Student: Which surface of the target does this antibody Fv cover?

Tutor: Mostly a face of beta strands on a DUF4354 family protein from the Brucella/Ochrobactrum group. All structures and outcomes here are computed predictions, not measurements.

Student: The target is: MYKKYFIATFVAFSSLAMAQASYAETASTNDLMIIATPKTQSATSSGYKVFFSQTFDIGVANTGATDINLDKVCFIALGDKGKTFNADTIDQKLTSGLLKSGESVKGFAAFAGSDKSIYDVRIVKASESCK

The starting Fv is: VH: EVQLVQSGAEVKKPGASVKVSCKASGYTLTDFNMHWVRQAPGQGLEWIGYIAPYVDYTTYRRKFQGRVTMTADTSTSTVYMELSSLRSEDTAVYYCAREFDEGIYDTLEYWGQGTLVTVSS VL: DVQVTQSPSSLSASVGDRVTITCRSSYSVIRISGKYTFSWYLHKPGKAPQLLIYEASTRLSGVPDRFSGSGSGTDFTLTISSLQPEDFATYYCQQLVPDGGTFGQGTKVEIK

Predicted structure:
Amino acid sequence: MYKKYFIATFVAFSSLAMAQASYAETASTNDLMIIATPKTQSATSSGYKVFFSQTFDIGVANTGATDINLDKVCFIALGDKGKTFNADTIDQKLTSGLLKSGESVKGFAAFAGSDKSIYDVRIVKASESCK
Amino acid sequence: EVQLVQSGAEVKKPGASVKVSCKASGYTLTDFNMHWVRQAPGQGLEWIGYIAPYVDYTTYRRKFQGRVTMTADTSTSTVYMELSSLRSEDTAVYYCAREFDEGIYDTLEYWGQGTLVTVSS
Amino acid sequence: DVQVTQSPSSLSASVGDRVTITCRSSYSVIRISGKYTFSWYLHKPGKAPQLLIYEASTRLSGVPDRFSGSGSGTDFTLTISSLQPEDFATYYCQQLVPDGGTFGQGTKVEIK
Repeated sequence: MYKKYFIATFVAFSSLAMAQASYAETASTNDLMIIATPKTQSATSSGYKVFFSQTFDIGVANTGATDINLDKVCFIALGDKGKTFNADTIDQKLTSGLLKSGESVKGFAAFAGSDKSIYDVRIVKASESCK
Repeated sequence: EVQLVQSGAEVKKPGASVKVSCKASGYTLTDFNMHWVRQAPGQGLEWIGYIAPYVDYTTYRRKFQGRVTMTADTSTSTVYMELSSLRSEDTAVYYCAREFDEGIYDTLEYWGQGTLVTVSS
Repeated sequence: DVQVTQSPSSLSASVGDRVTITCRSSYSVIRISGKYTFSWYLHKPGKAPQLLIYEASTRLSGVPDRFSGSGSGTDFTLTISSLQPEDFATYYCQQLVPDGGTFGQGTKVEIK
């Protein structure tokens, strides 16, 4: 029951960020809880190529027992059927320095894709293997 | 060659609306976001917002939310900015400006000639 | 909304002087390429603003070498190494973020 209580606590914390109906999941390897709230959309082209972008307000909490080096962390937007989108532009607070156990940080990120499916994304996760 | 040509100067009374046009040539309108920036007499540049014509998406600075509307007409390659409930402090030169790079959110390289909007009783 | 503070608000200088203008942003924003989303503009009365520097330090093609941009994180600088008579203008920095761009308040450069 204590695990359900902690999950309920995270759901309550996530509710503060759910104005955009977004939910975040902690990656199994990182103990990071991520809340992503979608903000703006854009589409920019040069020639025949179009880049679709979606920005997010990102909250990251270290729910683990150890400090996490954000220098080794990248963020991936998750679409349907395993489709992923890499960050294009990111707040340096999310990608540098040490995030101590129990601490959190906020910033924004913009993700780009080759089609409009990026606009339907509501989940952002952390990874160490985006490169 | 990229050109942005704006509509002519306007004189309006308080409470009215103004709609400024920006006709784009030398590129396809939907390929880039279009920003609007204004400068009141004796003041600095003030960003108003942008339209992403490909997806018909708009973002406005909070102080203009509810008073500004940006639209695009791809058949005439023209972007419009309408500002309603005009006040004397809306007196300014209004510029349209196109993003520079094919990337996401970049600088404003191409600018229209500006449209003077005067709000006076 | 991102805040951008520009200084000084005005300055007087002679032809040949080195001029330095600074901006501080409330955000430190970077592209995955390592480039900052920060730019500098020149604005003369009766004309549209002109882009000088983008990505914090890259001169637009055709901009004279005397203009240079530098900085990182939240602190950015425009330097004019030898002021020329045609450099009378108001200079603006801009921080571009996903929800739009914020201009600094401007720096009016006047020749003595």

How do we name residues?

Tutor: H: and L: mark the binder's heavy and light chains; target residues have no prefix. Numbering is sequential along each chain. Each design is built on and compared with the reference, the best so far.

Student: Are H:E102V, L:I30V and L:I32V together likely to strengthen binding? The glutamate hydrogen-bonds to S46, and the isoleucines pair backbones with I90 and D88.

Tutor: No, probably neutral, so the reference stays. H:V102 loses the hydrogen bond but rests against S46 and F51. Both light-chain valines keep their backbone bonds, which presumably don't need the longer side chains.

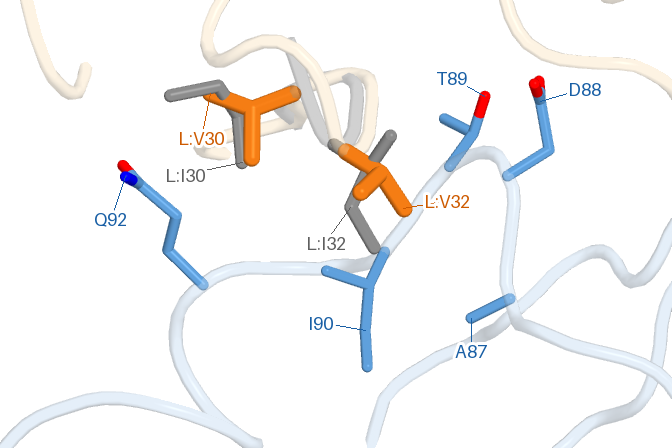
L:I30V and L:I32V near D88, I90 and Q92, with old side chains gray, new ones orange and target residues blue. Only one of the repeated predictions is pictured each time, with dashes for its possible hydrogen bonds; the text counts only contacts that most of the models share.

Student: H:V55D replaces a valine lying against A43 and F52. Help, hindrance or neither?

Tutor: A predicted hindrance, with no reliable pose. A carboxylate is probably costly to bury against those nonpolar residues.

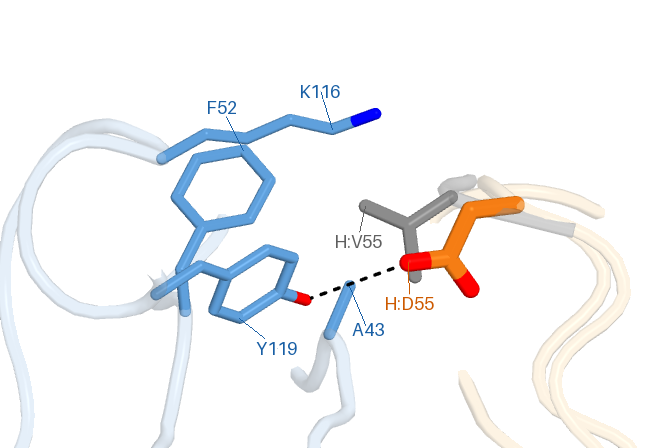
H:V55D beside A43 and F52.

Student: How would you classify L:R31T, where the arginine only grazes D88 and T89?

Tutor: As affinity-reducing, in the prediction. The placement becomes uncertain, but the arginine's positive charge may attract D88 even with little direct contact.

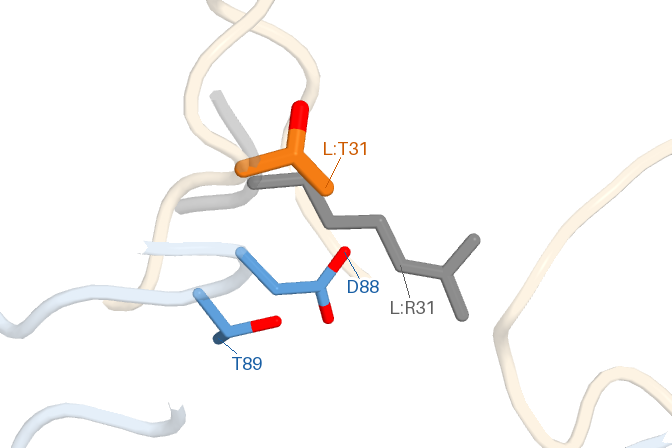
L:R31T beside D88 and T89.

Student: Is the design with L:V29I, L:I30R and L:P98L worse than the reference? The valine touches F108, the isoleucine I90 and Q92, and the proline T55 and F108.

Tutor: Yes, it is predicted to be far worse, with no dependable pose. Larger side chains may crowd the F108 patch, though no single edit can be blamed.

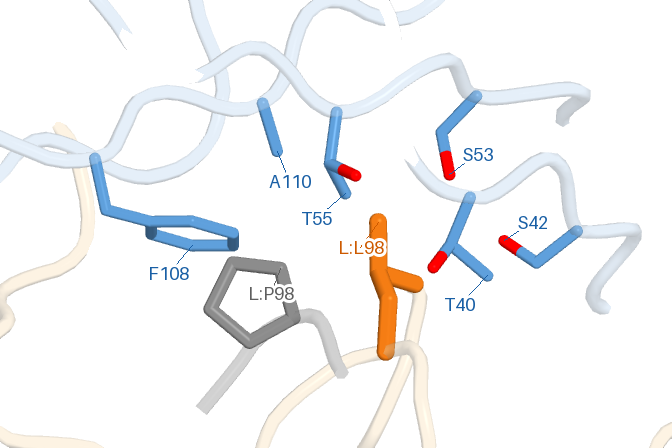
L:P98L near S53, T55 and F108.

Student: H:F32 brushes T44 and S45. Is H:F32I likely to strengthen binding?

Tutor: No, probably neutral. Isoleucine just skims T44, so neither side chain seems to contribute much.

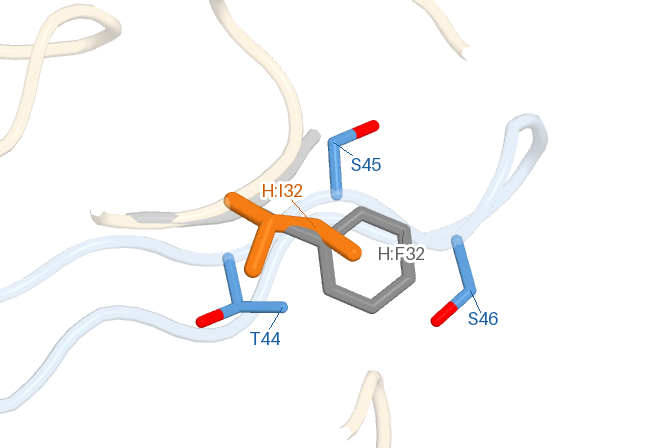
H:F32I near T44, S45 and S46.

Student: What is your verdict on L:R31E, back at the arginine beside D88 and T89?

Tutor: A large predicted hindrance, and the pose is unresolved. The trend suggests electrostatics: threonine removes an attraction to D88, while glutamate adds repulsion.

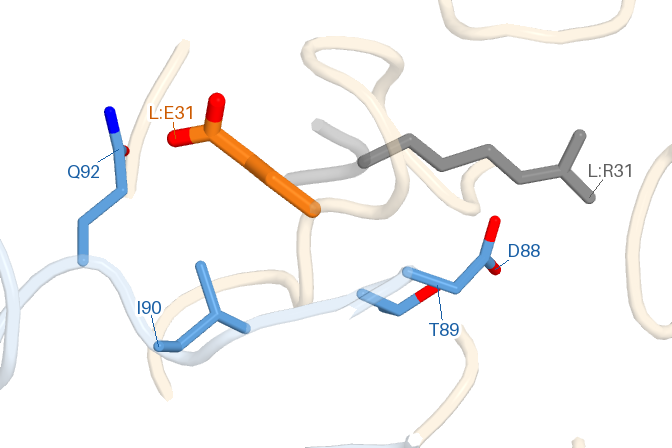
L:R31E near D88 and T89, with the variant laid onto the reference's pose.

Student: Please classify H:Y57F with H:E102S and L:I32P. The tyrosine bonds to the K39 backbone and touches T40 and Q41, the glutamate bonds to S46, and the isoleucine pairs with D88.

Tutor: Computed as neutral. H:F57 lies against Q41, S42, A43 and Y119, H:S102 makes little contact, and L:P32 meets A87 but loses the D88 bond, as expected without an amide hydrogen. New bonds, including H:N33 to the A43 backbone, may offset the losses.

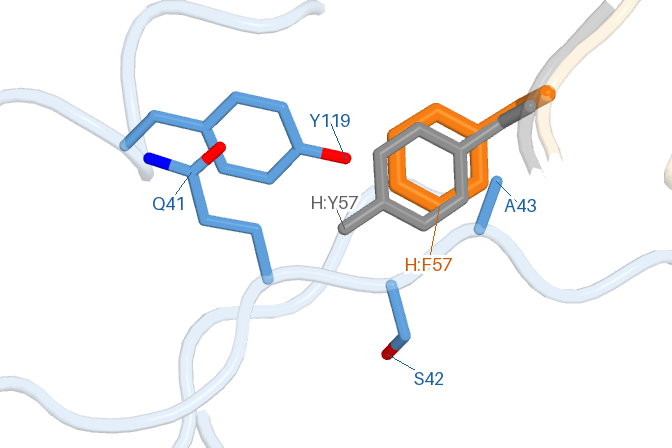
H:Y57F near Q41, A43 and Y119, with the old binder laid onto the new pose.

Student: Do H:A52I, H:E102V and L:P98E make a worse binder? The alanine grazes S42 and A43, the glutamate bonds to S46, and the proline rests on T55 and F108.

Tutor: Yes, far worse by prediction, with no trustworthy pose. H:E102V is tolerated in an earlier combination, so I suspect the bulk of H:I52 or the charge of L:E98 beside F108.

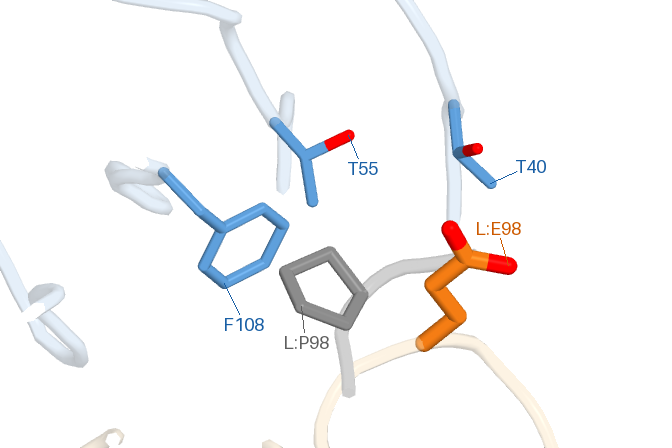
L:P98E near T40, T55 and F108.

Student: H:Y50 hydrogen-bonds to the Q41 backbone. Is H:Y50A likely to strengthen binding?

Tutor: No, probably neutral. Alanine makes no lasting contact, which suggests that bond is dispensable.

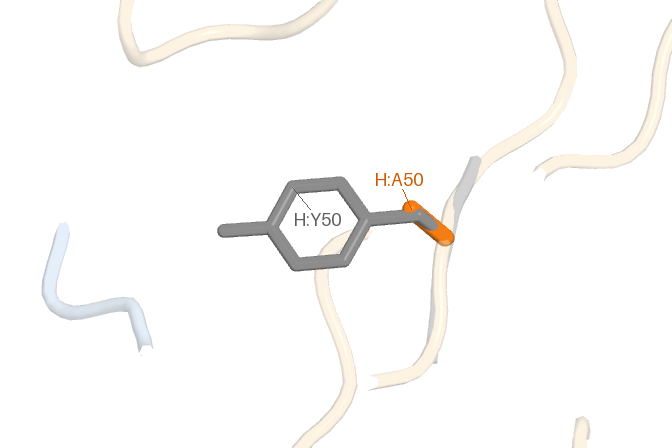
H:Y50A, with the old binder laid onto the new pose and no target residue close enough to draw.

Student: Do H:V55Y, H:E102S and H:Y105H help or hinder? The valine contacts A43 and F52, the glutamate S46, and the tyrosine T55.

Tutor: They are predicted to hinder, leaving the placement unclear. Given H:V55D as well, that position may need something compact and nonpolar, but H:Y105H could also be responsible.

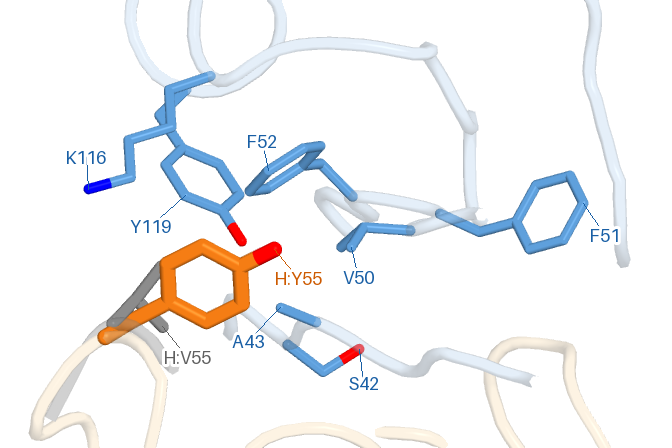
H:V55Y near A43, F52 and Y119, with the variant laid onto the reference's pose.

Student: How do you classify H:Y57F and H:E102S with L:I30K? The originals contact K39 through Q41, S46, and I90 with Q92, respectively.

Tutor: Neutral in the predictions, so the start remains the reference. H:F57 again reaches Y119, and the H:S102 backbone bonds to S46. L:K30 keeps both of isoleucine's contacts, suggesting that the backbone matters most there.

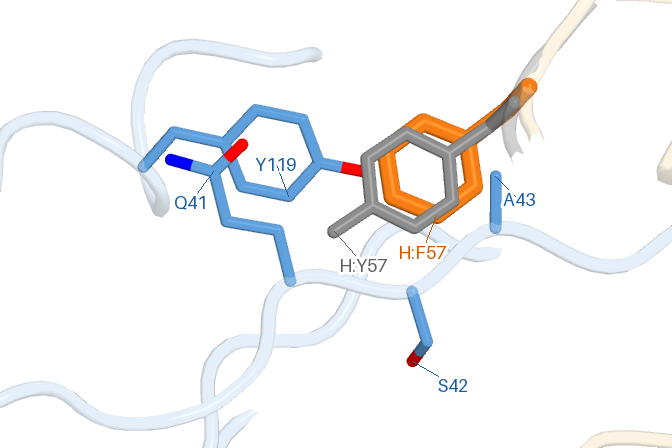
H:Y57F near S42, A43 and Y119, with the old binder laid onto the new pose.

Student: L:I32A trims the residue that leans on D88 and pairs with its backbone. Is it worse than the reference?

Tutor: No, it is predicted to be better, and becomes the reference. Alanine keeps both interactions, so the contacts don't explain the gain.

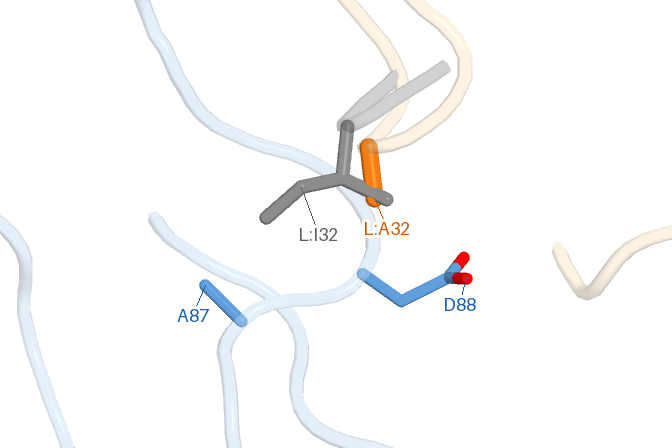
L:I32A beside A87 and D88.

Student: Are H:F32Y, H:A52N and H:E99I likely to strengthen binding? All three originals only skim the stretch from S42 to S45.

Tutor: Yes, likely, and they join L:I32A in the reference. H:Y32 lies against S46 and G47, H:N52 hydrogen-bonds to S45 and the A43 backbone, and H:I99 meets S46. The pose shifts, with H:D31 moving its backbone bond from S45 to G47. A closer fit along this stretch may explain it, but the credit belongs to the set.

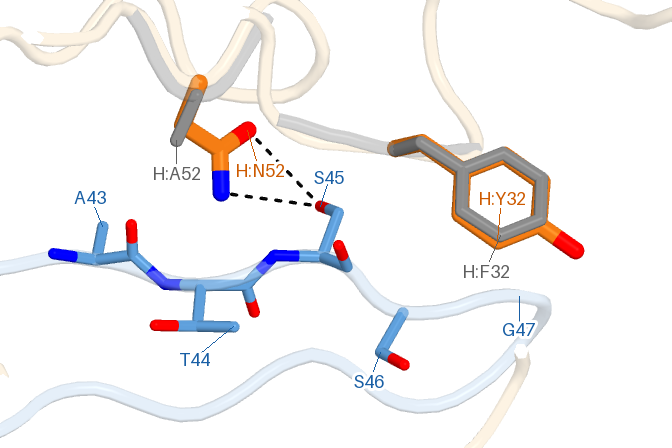
H:A52N and H:F32Y along A43 to G47, with the old binder laid onto the new pose.

Student: Your verdict on H:D101G? The aspartate bonds to S46 through its backbone.

Tutor: A predicted help, so it enters the reference. Glycine keeps that bond, H:I104 gains contact with S53, and H:Y50 and H:Y57 bond to the A43 and Q41 backbones, though some other contacts with those two go. Flexibility or the loss of charge may let the loop settle better.

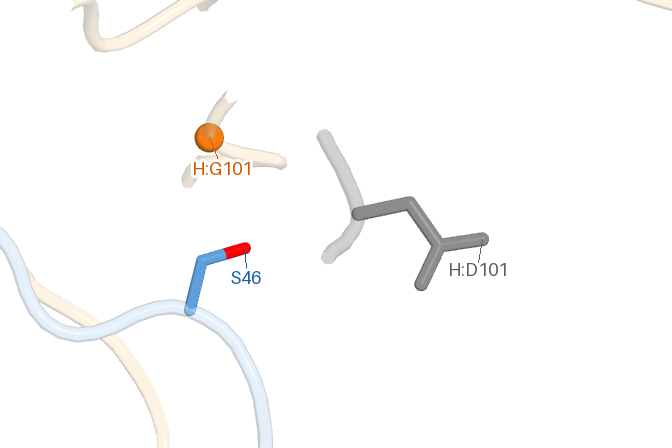
H:D101G beside S46, with the old binder laid onto the new pose.

Student: Please classify H:Y32Q with H:F100H and L:Y27V. H:Y32 rests on S46 and G47, H:F100 brushes S46, and L:Y27 lies against F108.

Tutor: Affinity-reducing, as modelled, so the reference stands. H:Q32 only grazes S45, H:H100 has no stable contact, and L:V27 scarcely reaches F108. Lost aromatic packing is a plausible cause, though no edit is isolated.

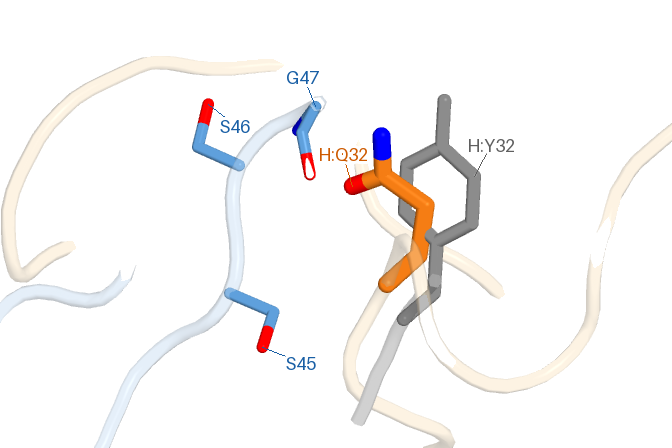
H:Y32Q near S45, S46 and G47.

Student: Which design is best overall?

Tutor: The one carrying L:I32A, H:F32Y, H:A52N, H:E99I and H:D101G, predicted to bind far better than the start. Its sequence is: VH: EVQLVQSGAEVKKPGASVKVSCKASGYTLTDYNMHWVRQAPGQGLEWIGYINPYVDYTTYRRKFQGRVTMTADTSTSTVYMELSSLRSEDTAVYYCARIFGEGIYDTLEYWGQGTLVTVSS VL: DVQVTQSPSSLSASVGDRVTITCRSSYSVIRASGKYTFSWYLHKPGKAPQLLIYEASTRLSGVPDRFSGSGSGTDFTLTISSLQPEDFATYYCQQLVPDGGTFGQGTKVEIK

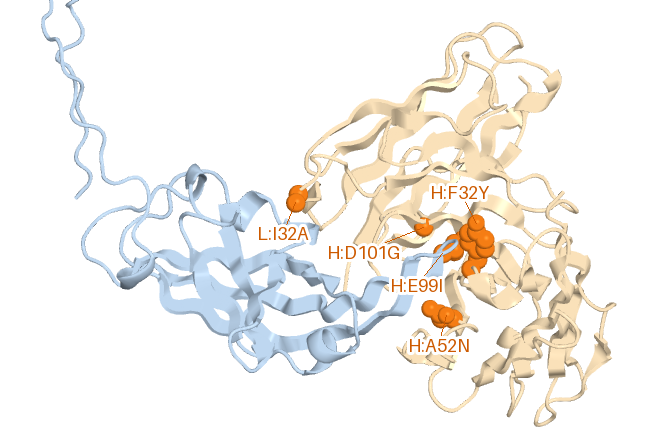
The whole final complex, target pale blue and binder pale orange, with side chains that differ from the start as orange spheres.

Student: So what does this target want from a binder?

Tutor: The predictions favor a heavy chain that hydrogen-bonds along A43 to G47, using the H:D31 and H:G101 backbones and short polar side chains at H:N33 and H:N52. Packing surrounds those bonds: aromatic H:Y32 on S46 and G47, compact nonpolar H:V55 on F52, and H:I104 on F51 and S53.

In the light chain, they favor backbone pairing of L:S28, L:I30 and a small L:A32 with Q92, I90 and D88. They also favor a positive charge at L:R31, which forms a salt bridge with D88 in the final model. L:Y27, L:V29 and L:V97 supply nonpolar cover for F108, and L:P98 rests on T55.

The clearest things to avoid are removing or reversing the charge at L:R31 and putting an acid at H:V55. Replacing L:P98, enlarging H:V55, or giving up the rings at H:Y32 and L:Y27 also looks unfavorable, though that evidence comes only from combined edits.